Side-chain replacements in a minibinder against a bacterial peptidase A2 domain-containing protein

The site on this bacterial peptidase A2 domain-containing protein posed a problem of mixed chemistry. A short helix presented aliphatic side chains next to a glutamate, an aspartate lay on a nearby loop, and the flanks offered a proline ring and exposed backbone. A binder had to cover the nonpolar surface while accommodating the polar groups around it. All structures and effects on binding described here were computed, and none was measured.

Target sequence: MSHRFDLQERLIIVPVRLFGPAGDTIVRFALDTGASRTLVNTEVMVLLGYDLAMASDRIEVTTGSGIEFCVRLPVECLESVGRALERFPVLCHTLPPSAQIDGLLGLDFFRGCYLGIDLRNGEITVTP

Starting binder, 64 residues: DDHQRALDLYAEARASGLWTLREDEDGDLVYEYRSPDGDTIAITPDGRIVVRFSDGVVLRYEAR

Backbone model:
């Protein structure tokens, strides 16, 4: 499946549909081949009904304000660029509301796929 | 249901990028979005979220 992206954006922005116990939503992610793990904004995970306090898997992240914990939990379903993964582990981390993205779509999402990025024509190609 | 309404408002707010920064009554910094319909969503940096709909429904969430 191919997906066009806006060449005027500073990042490669793709729509991601996230499913949770309280509903589903479509939000903006940056495709990031430099990220080994997919990251989802904490706020959207909370609104989707995930209980981050009950998550057993946590990763410490050092910020300018001190040490923060980054939760890892499986999202019920994550869909983007013609690919849907169920019970897909993501890292939850807070992004500023002004960032206009709700996550980073990392290499783990594309595992086992051909991923083509055409920066001339603004196209992403994903084939299993 | 009211949770899906909150998700829809959140998606609108994030797509707009038009958040204001303010201080609440407790002195906490808050990012706030107000929809054209008068609904609001407010997010603190520590992950507290308050959604207020113009019909009076209020939802509260906590990320930490």
């Amino acid at each position: 499946m191919s997906h066009r992206f806006d060449l005027q954006e500073r990042l490669i922005i793709v729509p991601v549909r996230l499913f949770g116990p309280a509903g589903d939503t479509i939000v903006r992610f940056a495709l990031d081949t430099g990220a080994s793990r997919t990251l989802v904004n904490t706020e959207v995970m909370v609104l989707l009904g995930y209980d981050l306090a009950m998550a057993s898997d946590r990763i410490e992240v050092t910020t300018g304000s001190g040490i923060e914990f980054c939760v890892r939990l499986p999202v019920e379903c994550l869909e983007s660029v013609g690919r849907a993964l169920e019970r897909f582990p993501v890292l939850c981390h807070t992004l500023p509301p002004s960032a206009q993205i709700d996550g980073l779509l990392g290499l783990d999402f594309f595992r086992g796929c051909y991923l083509g990025i055409d920066l001339r024509n603004g196209e992403i190609t994903v084939t299993p | 249901d009211d949770h899906q309404r909150a998700l829809d408002l959140y998606a609108e707010a994030r797509a707009s990028g038009l958040w204001t920064l303010r201080e609440d009554e407790d002195g906490d910094l808050v990012y706030e979005y107000r929809s054209p319909d008068g609904d609001t969503i407010a997010i603190t940096p520590d992950g507290r979220i308050v959604v207020r709909f113009s019909d009076g429904v209020v939802l509260r969430y906590e990320a930490r």

In the starting model, the binder's first helix lay across the site. Its His3 rested on target Ala22, Gln4 hydrogen-bonded to the backbone of target Asp24, and Leu7 packed against target Gly23, Thr25, Leu47 and Leu48. Farther along, binder Tyr10 and Arg14 both reached target Asp102. From the binder's sheet, Ile43, Ile49 and Tyr61 covered the target helix bearing Glu43, Val46 and Leu47, while binder Trp19 and Tyr31 met target Pro97. Each step was compared with the parent, meaning the best design up to that point.

Step 1. A63S neither raised nor lowered predicted affinity appreciably. Binder Ala63, in the C-terminal loop, had only grazed target Thr42, Val46 and Leu52. The serine packed against target Glu43 and Val46, and elsewhere the backbone of binder Ser16 gained a hydrogen bond to target Gln100. These additions brought no evident benefit, suggesting that the choice between two small side chains mattered little at this edge. The parent was retained.

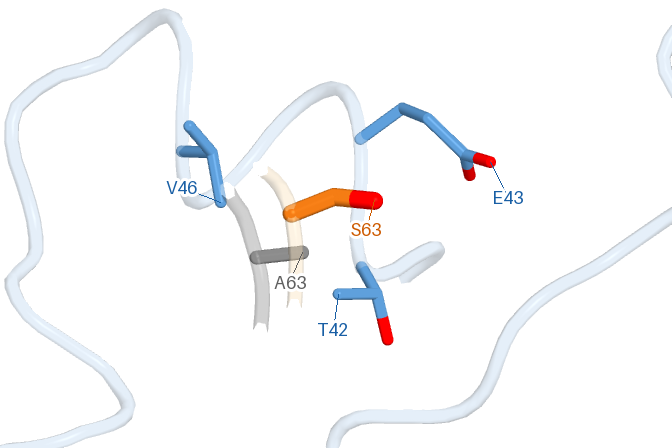
A63S beside target Thr42, Glu43 and Val46, with the old side chain in gray, the new one in orange and target residues in blue. Throughout, dashed lines are the polar contacts of just the one model drawn; a bond that most other predictions lack is treated as absent in the text.

Step 2. The predicted outcome of Y10F was a loss of affinity. Binder Tyr10, on the first helix, had hydrogen-bonded to target Asn41 and Asp102 while packing against Glu43, Val44 and Leu47. Phenylalanine preserved that packing but, lacking the hydroxyl, lost the hydrogen bonds and its contact with Asp102. The ring alone was apparently a poor match for surroundings that included polar groups in need of a donor. Tyrosine was kept.

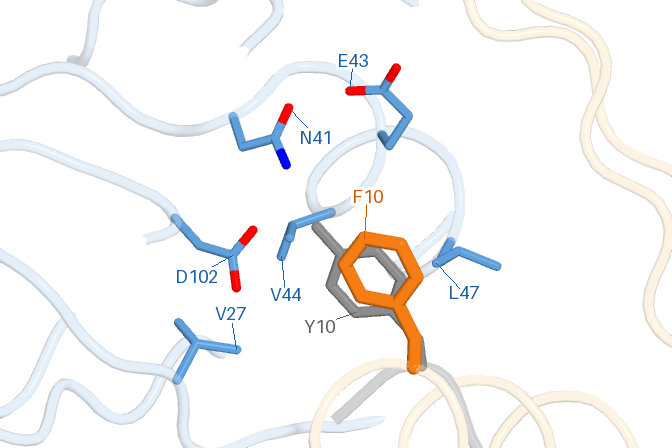
Y10F among target Asn41, Glu43, Val44, Leu47 and Asp102.

Step 3. Applied together, Q4R/A11Q were predicted to be strongly detrimental to binding. On the first helix, binder Gln4 had hydrogen-bonded to the backbone of target Asp24, and binder Ala11 had sat in marginal contact with target Thr25 and Ile26. The variant could not be placed on the target with confidence, so its contacts were unknown. A broken hydrogen bond or crowding at position 11 could each have contributed, and neither replacement was kept.

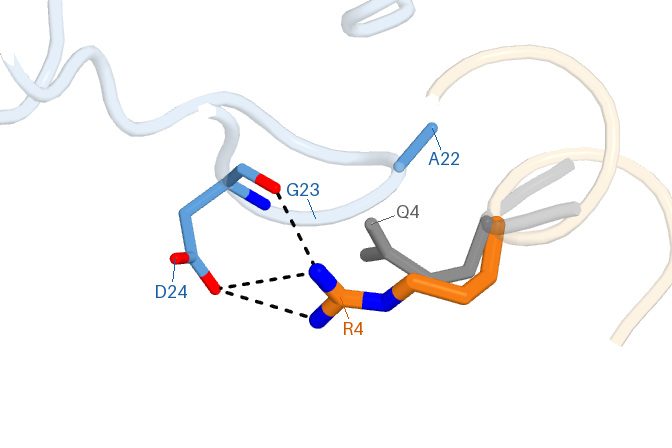
Q4R near target Ala22, Gly23 and Asp24.

Step 4. The modeled complex suggested that E62K left binding essentially unchanged. Binder position 62, on the fifth strand, only brushed target Val46, whether it held glutamate or lysine. Reversing the charge probably had little effect because neither side chain had a charged partner on the target. The parent stayed as it was.

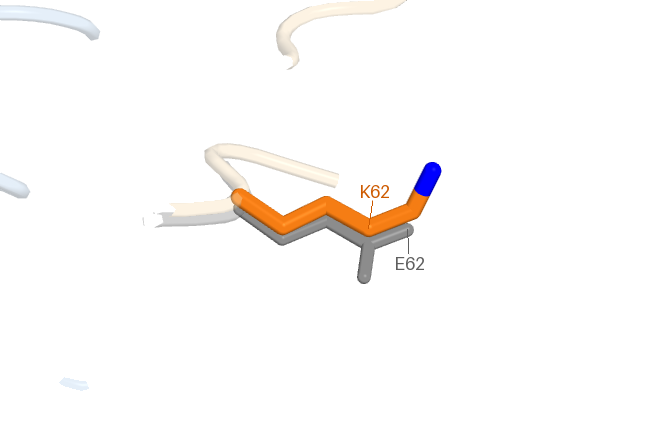
E62K, with no target residue close enough to be drawn.

Step 5. Predicted affinity after Y10R stood above that of the parent. The arginine gave up the tyrosine's hydrogen bond to target Asn41 and its packing on Val44, but still lay against Glu43 and Leu47 and formed salt bridges with both Glu43 and Asp102. Nearby, binder Arg14 gained a hydrogen bond to the backbone of target Ala99 and stopped packing on Asp102, although their salt bridge remained. Arginine plausibly suited position 10 because its aliphatic stem could cover nonpolar surface while its guanidinium group engaged the neighboring carboxylates. This variant became the parent.

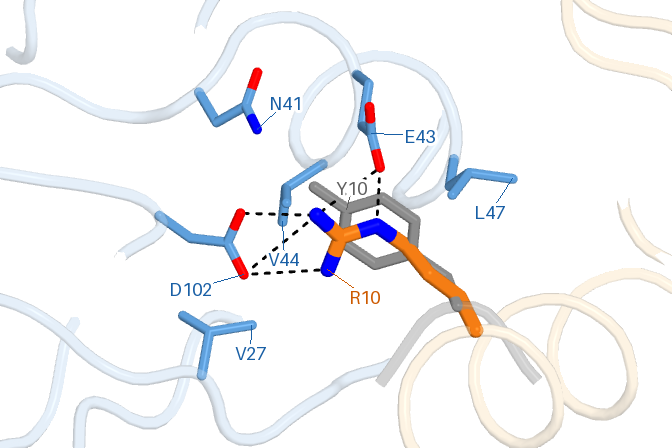
Y10R with target Asn41, Glu43, Val44, Leu47 and Asp102.

Step 6. Under L7M/Y31H, the interface was expected to become much weaker. Binder Leu7 had filled the patch formed by target Gly23, Thr25, Leu47 and Leu48, and binder Tyr31, on the second strand, had rested on target Pro97. No reliable binding geometry emerged for the variant. Flexible methionine may have fitted the patch less well than branched leucine, or histidine may have covered the proline less well, but the two effects could not be separated. Both replacements were dropped.

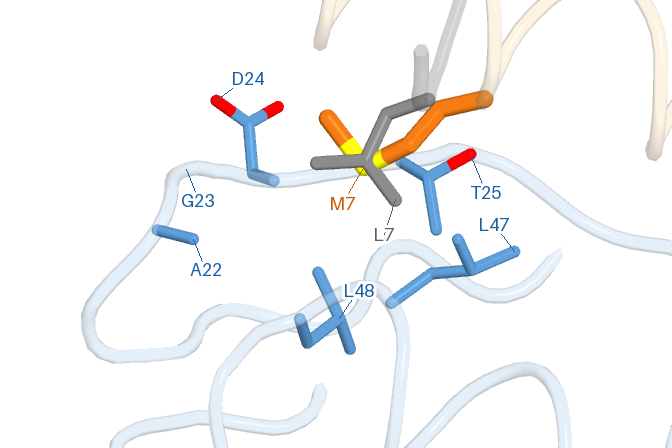
L7M facing target Gly23, Thr25, Leu47 and Leu48.

Step 7. R10V/I49F lowered predicted affinity sharply. Both binder Arg10 and binder Ile49, on the fourth strand, had packed against target Glu43 and Leu47. Valine could not have reproduced the arginine's salt bridges to target Glu43 and Asp102, and phenylalanine added bulk over the same stretch of target helix. The variant's placement was too uncertain to show which change did the damage, and the parent was retained.

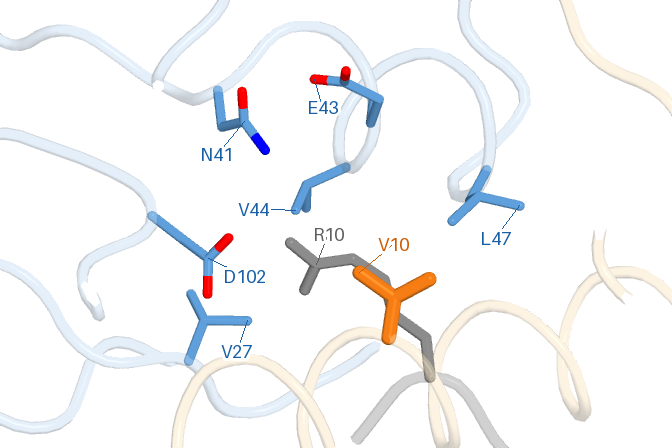
R10V near target Glu43, Val44, Leu47 and Asp102.

Step 8. For A11V, the prediction was a large loss of affinity. Binder Ala11 had been just within reach of target Thr25, and valine made similarly faint contact with Thr25 and Ile26. Target Val46 gained packing from binder Ile49 and lost it from binder Ala63. These modest shifts did not explain the size of the effect. Valine is less favorable than alanine in a helix, and the position may have had little spare room, which would also fit the result with glutamine in step 3. Alanine was kept.

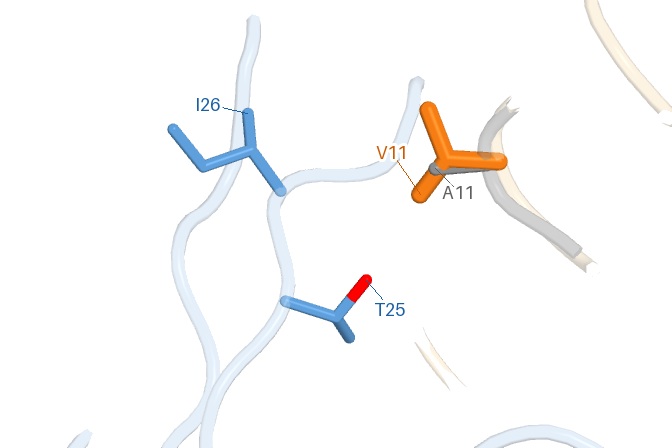
A11V next to target Thr25 and Ile26.

Step 9. Applied alone, Q4M was predicted to be highly detrimental to binding. Methionine is similar in length to glutamine but lacks the amide through which binder Gln4 had bonded to the backbone of target Asp24. The model no longer settled on a credible complex. Since nothing else had been replaced, that hydrogen bond was a likely anchor for the start of the binder's helix. The replacement was discarded.

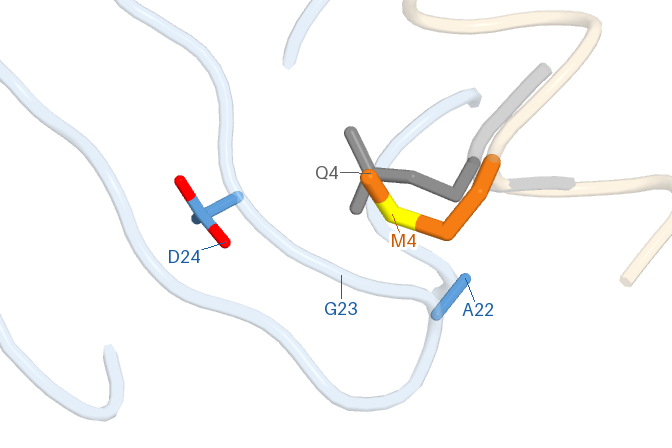
Q4M beside target Ala22, Gly23 and Asp24.

Step 10. Modeling suggested that R14F/E62R loosened binding greatly. Binder Arg14, late in the first helix, had formed a salt bridge with target Asp102 and hydrogen bonds to the backbone of Pro97, Ala99 and Ile101. Phenylalanine only packed on Pro97, and the binder shifted on the target. Binder Arg62 remained at the fringe of target Val46, as the glutamate had been. Given the neutral lysine in step 4, the rigid ring at position 14 was the likelier cause, though it was not tested alone. Neither replacement was carried forward.

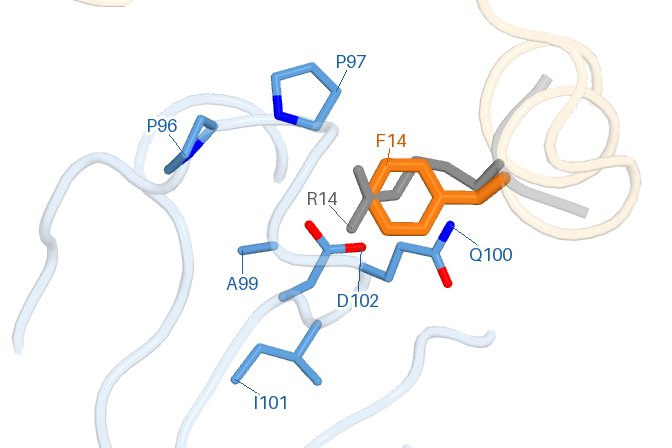
R14F along the target segment from Pro96 to Asp102.

Step 11. With D1S/R14M, computed affinity stood above that of the parent. At the binder's N terminus, serine merely skimmed target Ala22, as aspartate had. Binder Met14 gave up the arginine's salt bridge and backbone hydrogen bonds and packed on target Pro97 and Gln100, while binder Tyr31 gained packing on target Pro96 and a hydrogen bond to Ser98. The polar network of Arg14 was thus dispensable in this context, perhaps because binder Arg10 already paired with target Asp102. Removing a negative charge at position 1 might also have helped, so neither replacement could take sole credit. Both entered the parent.

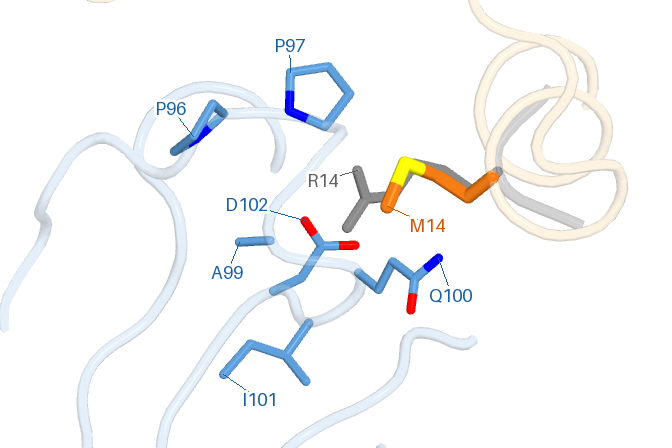
R14M beside target Pro97, Ala99, Gln100, Ile101 and Asp102.

Step 12. Under Y31R, the modeled interface became stronger. Binder Tyr31 had packed on target Pro96, Pro97 and Ser98 and hydrogen-bonded to Ser98. Arginine kept only the packing on Pro97 and added a salt bridge to target Glu43. Binder Met14 also came away from target Pro97 and Gln100, and binder Trp19 from Pro97. The predicted gain despite reduced packing suggested that another positive charge at the acidic patch was worth more than broad coverage of the proline segment. This variant became the parent.

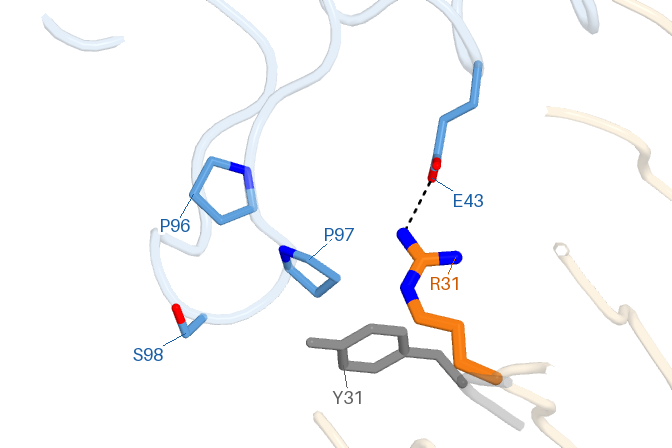
Y31R with target Glu43, Pro96, Pro97 and Ser98.

Step 13. I41V/R64W reduced predicted affinity severely. Binder Ile41, on the third strand, had made no persistent contact with the target, and the C-terminal Arg64 had only grazed target Ala53. The variant yielded no dependable complex, a result those sparse contacts did not explain. Shortening the isoleucine might have disturbed the binder's own packing, or the terminal change might have been unfavorable. The parent was retained.

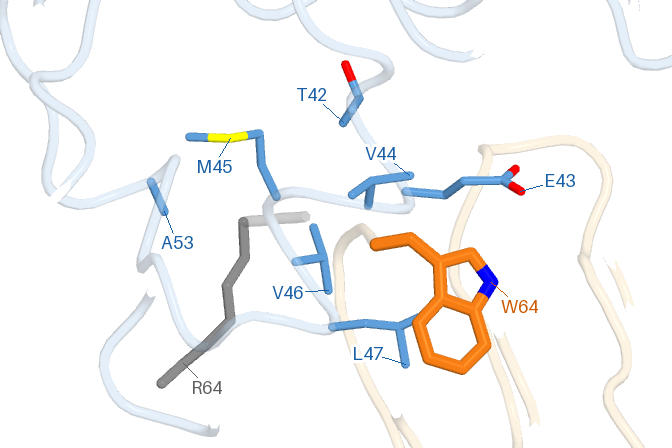
R64W, laid onto the parent's pose, near target Thr42, Glu43, Val46, Leu47 and Ala53.

Step 14. The outcome predicted for R10E was a steep loss of affinity. The replacement put a carboxylate where binder Arg10 had bridged target Glu43 and Asp102, and no trustworthy pose was obtained. Repulsion among the acids was the natural inference. It agreed with the order seen earlier at this position, where a cation was preferred to a neutral donor and a donor to a bare ring. Arginine was kept.

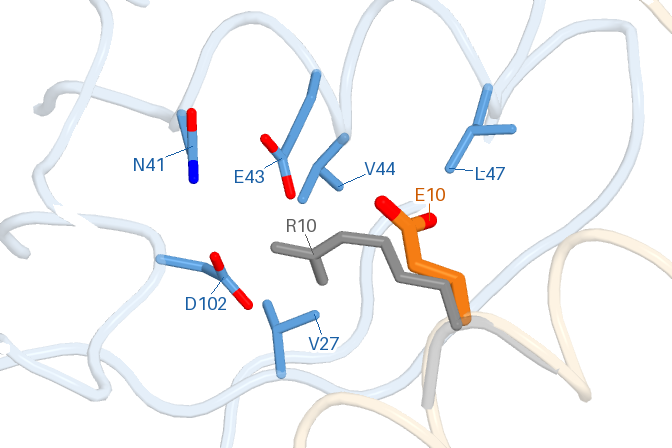
R10E, laid onto the parent's pose, among target Asn41, Glu43, Leu47 and Asp102.

Step 15. Applied to the parent, I41V/R64H was predicted to be very detrimental to binding. Histidine replaced the binder's terminal arginine at the margin of target Ala53, valine again replaced an isoleucine with no steady target contact, and the binder's placement was again uncertain. This step and step 13 shared both the shortening at position 41 and the removal of Arg64, so either could have been responsible. Neither replacement was adopted.

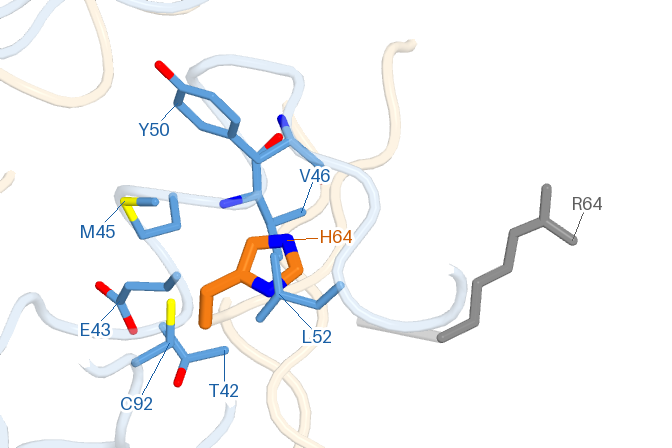
R64H, laid onto the parent's pose, near target Thr42, Glu43, Val46, Tyr50 and Leu52.

Step 16. The model indicated that M14H loosened binding. In the parent, binder Met14 was by now only in faint contact with target Asp102, whereas histidine packed on target Gln100. The added contact did not account for the loss. Taken with the phenylalanine of step 10, the result hinted that position 14 accommodated flexible chains better than rings. Methionine was retained.

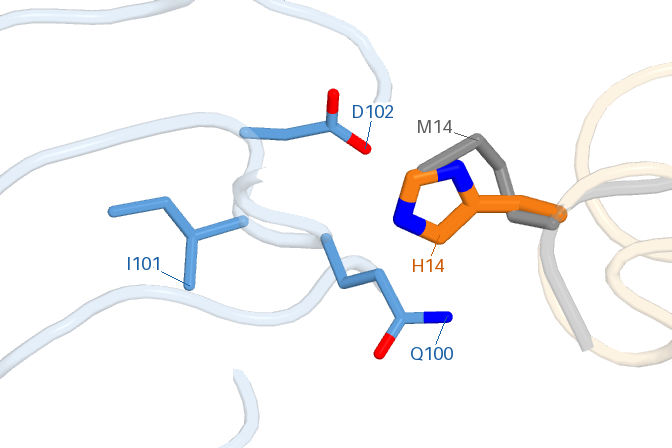
M14H next to target Gln100, Ile101 and Asp102.

Step 17. Predicted affinity after Q4D fell far below that of the parent. Binder Asp4 lost the glutamine's hydrogen bond to the backbone of target Asp24 and only brushed target Ala22 and Gly23. Aspartate is shorter, has no side-chain donor and brought a negative charge near an acidic residue. Together with the methionine and arginine variants, this pointed to a need for glutamine's particular reach and neutral amide. The replacement was discarded.

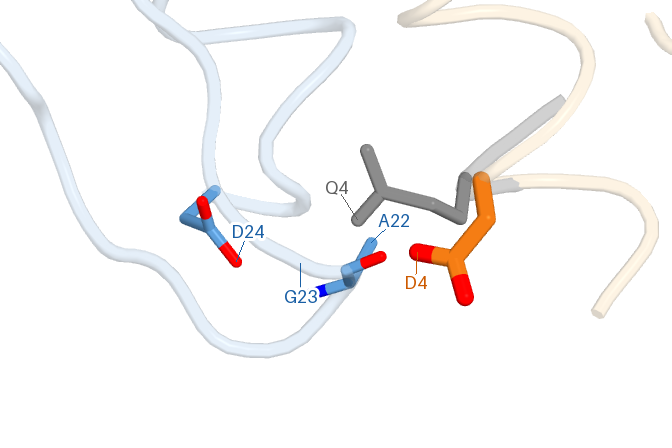
Q4D facing target Ala22, Gly23 and Asp24.

The best design overall was the parent established in step 12, which carried D1S/Y10R/R14M/Y31R. It was predicted to bind far better than the starting design, and its interface was modeled with confidence.

Final binder: SDHQRALDLRAEAMASGLWTLREDEDGDLVREYRSPDGDTIAITPDGRIVVRFSDGVVLRYEAR

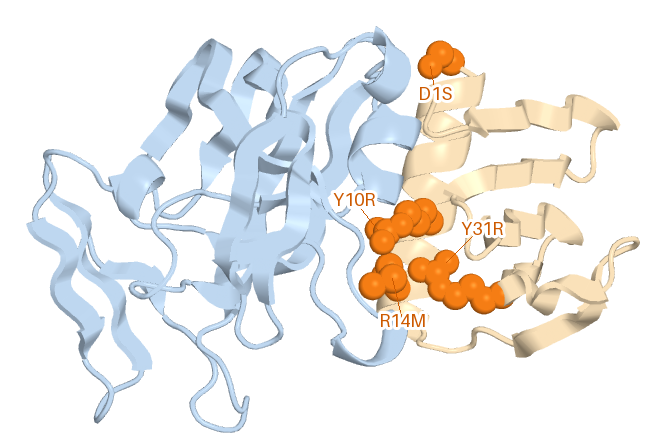
The whole final complex, with the target in pale blue, the binder in pale orange and the side chains that differ from the start as orange spheres.

For this target, the predictions favored positive charge directed at the acidic patch. Binder Arg10 bridged target Glu43 and Asp102, and binder Arg31 added a salt bridge to Glu43 while resting on Pro97. They also favored glutamine at binder position 4, bonded to the backbone of target Asp24, with His3 alongside on target Ala22. Nonpolar packing around target Leu47 came from binder Leu7, Ile49 and Tyr61, the last also covering target Val46, although none of these was varied alone. Alanine was preferred at binder position 11 and a flexible chain at position 14, while the peripheral positions 62 and 63 tolerated lysine and serine, respectively.

The predictions argued against an acid or a purely nonpolar side chain at binder position 10, loss of the amide at position 4, added bulk at position 11 and rings at position 14. They also warned against changing binder Ile41 and Arg64 together, even though neither made substantial contact with the target.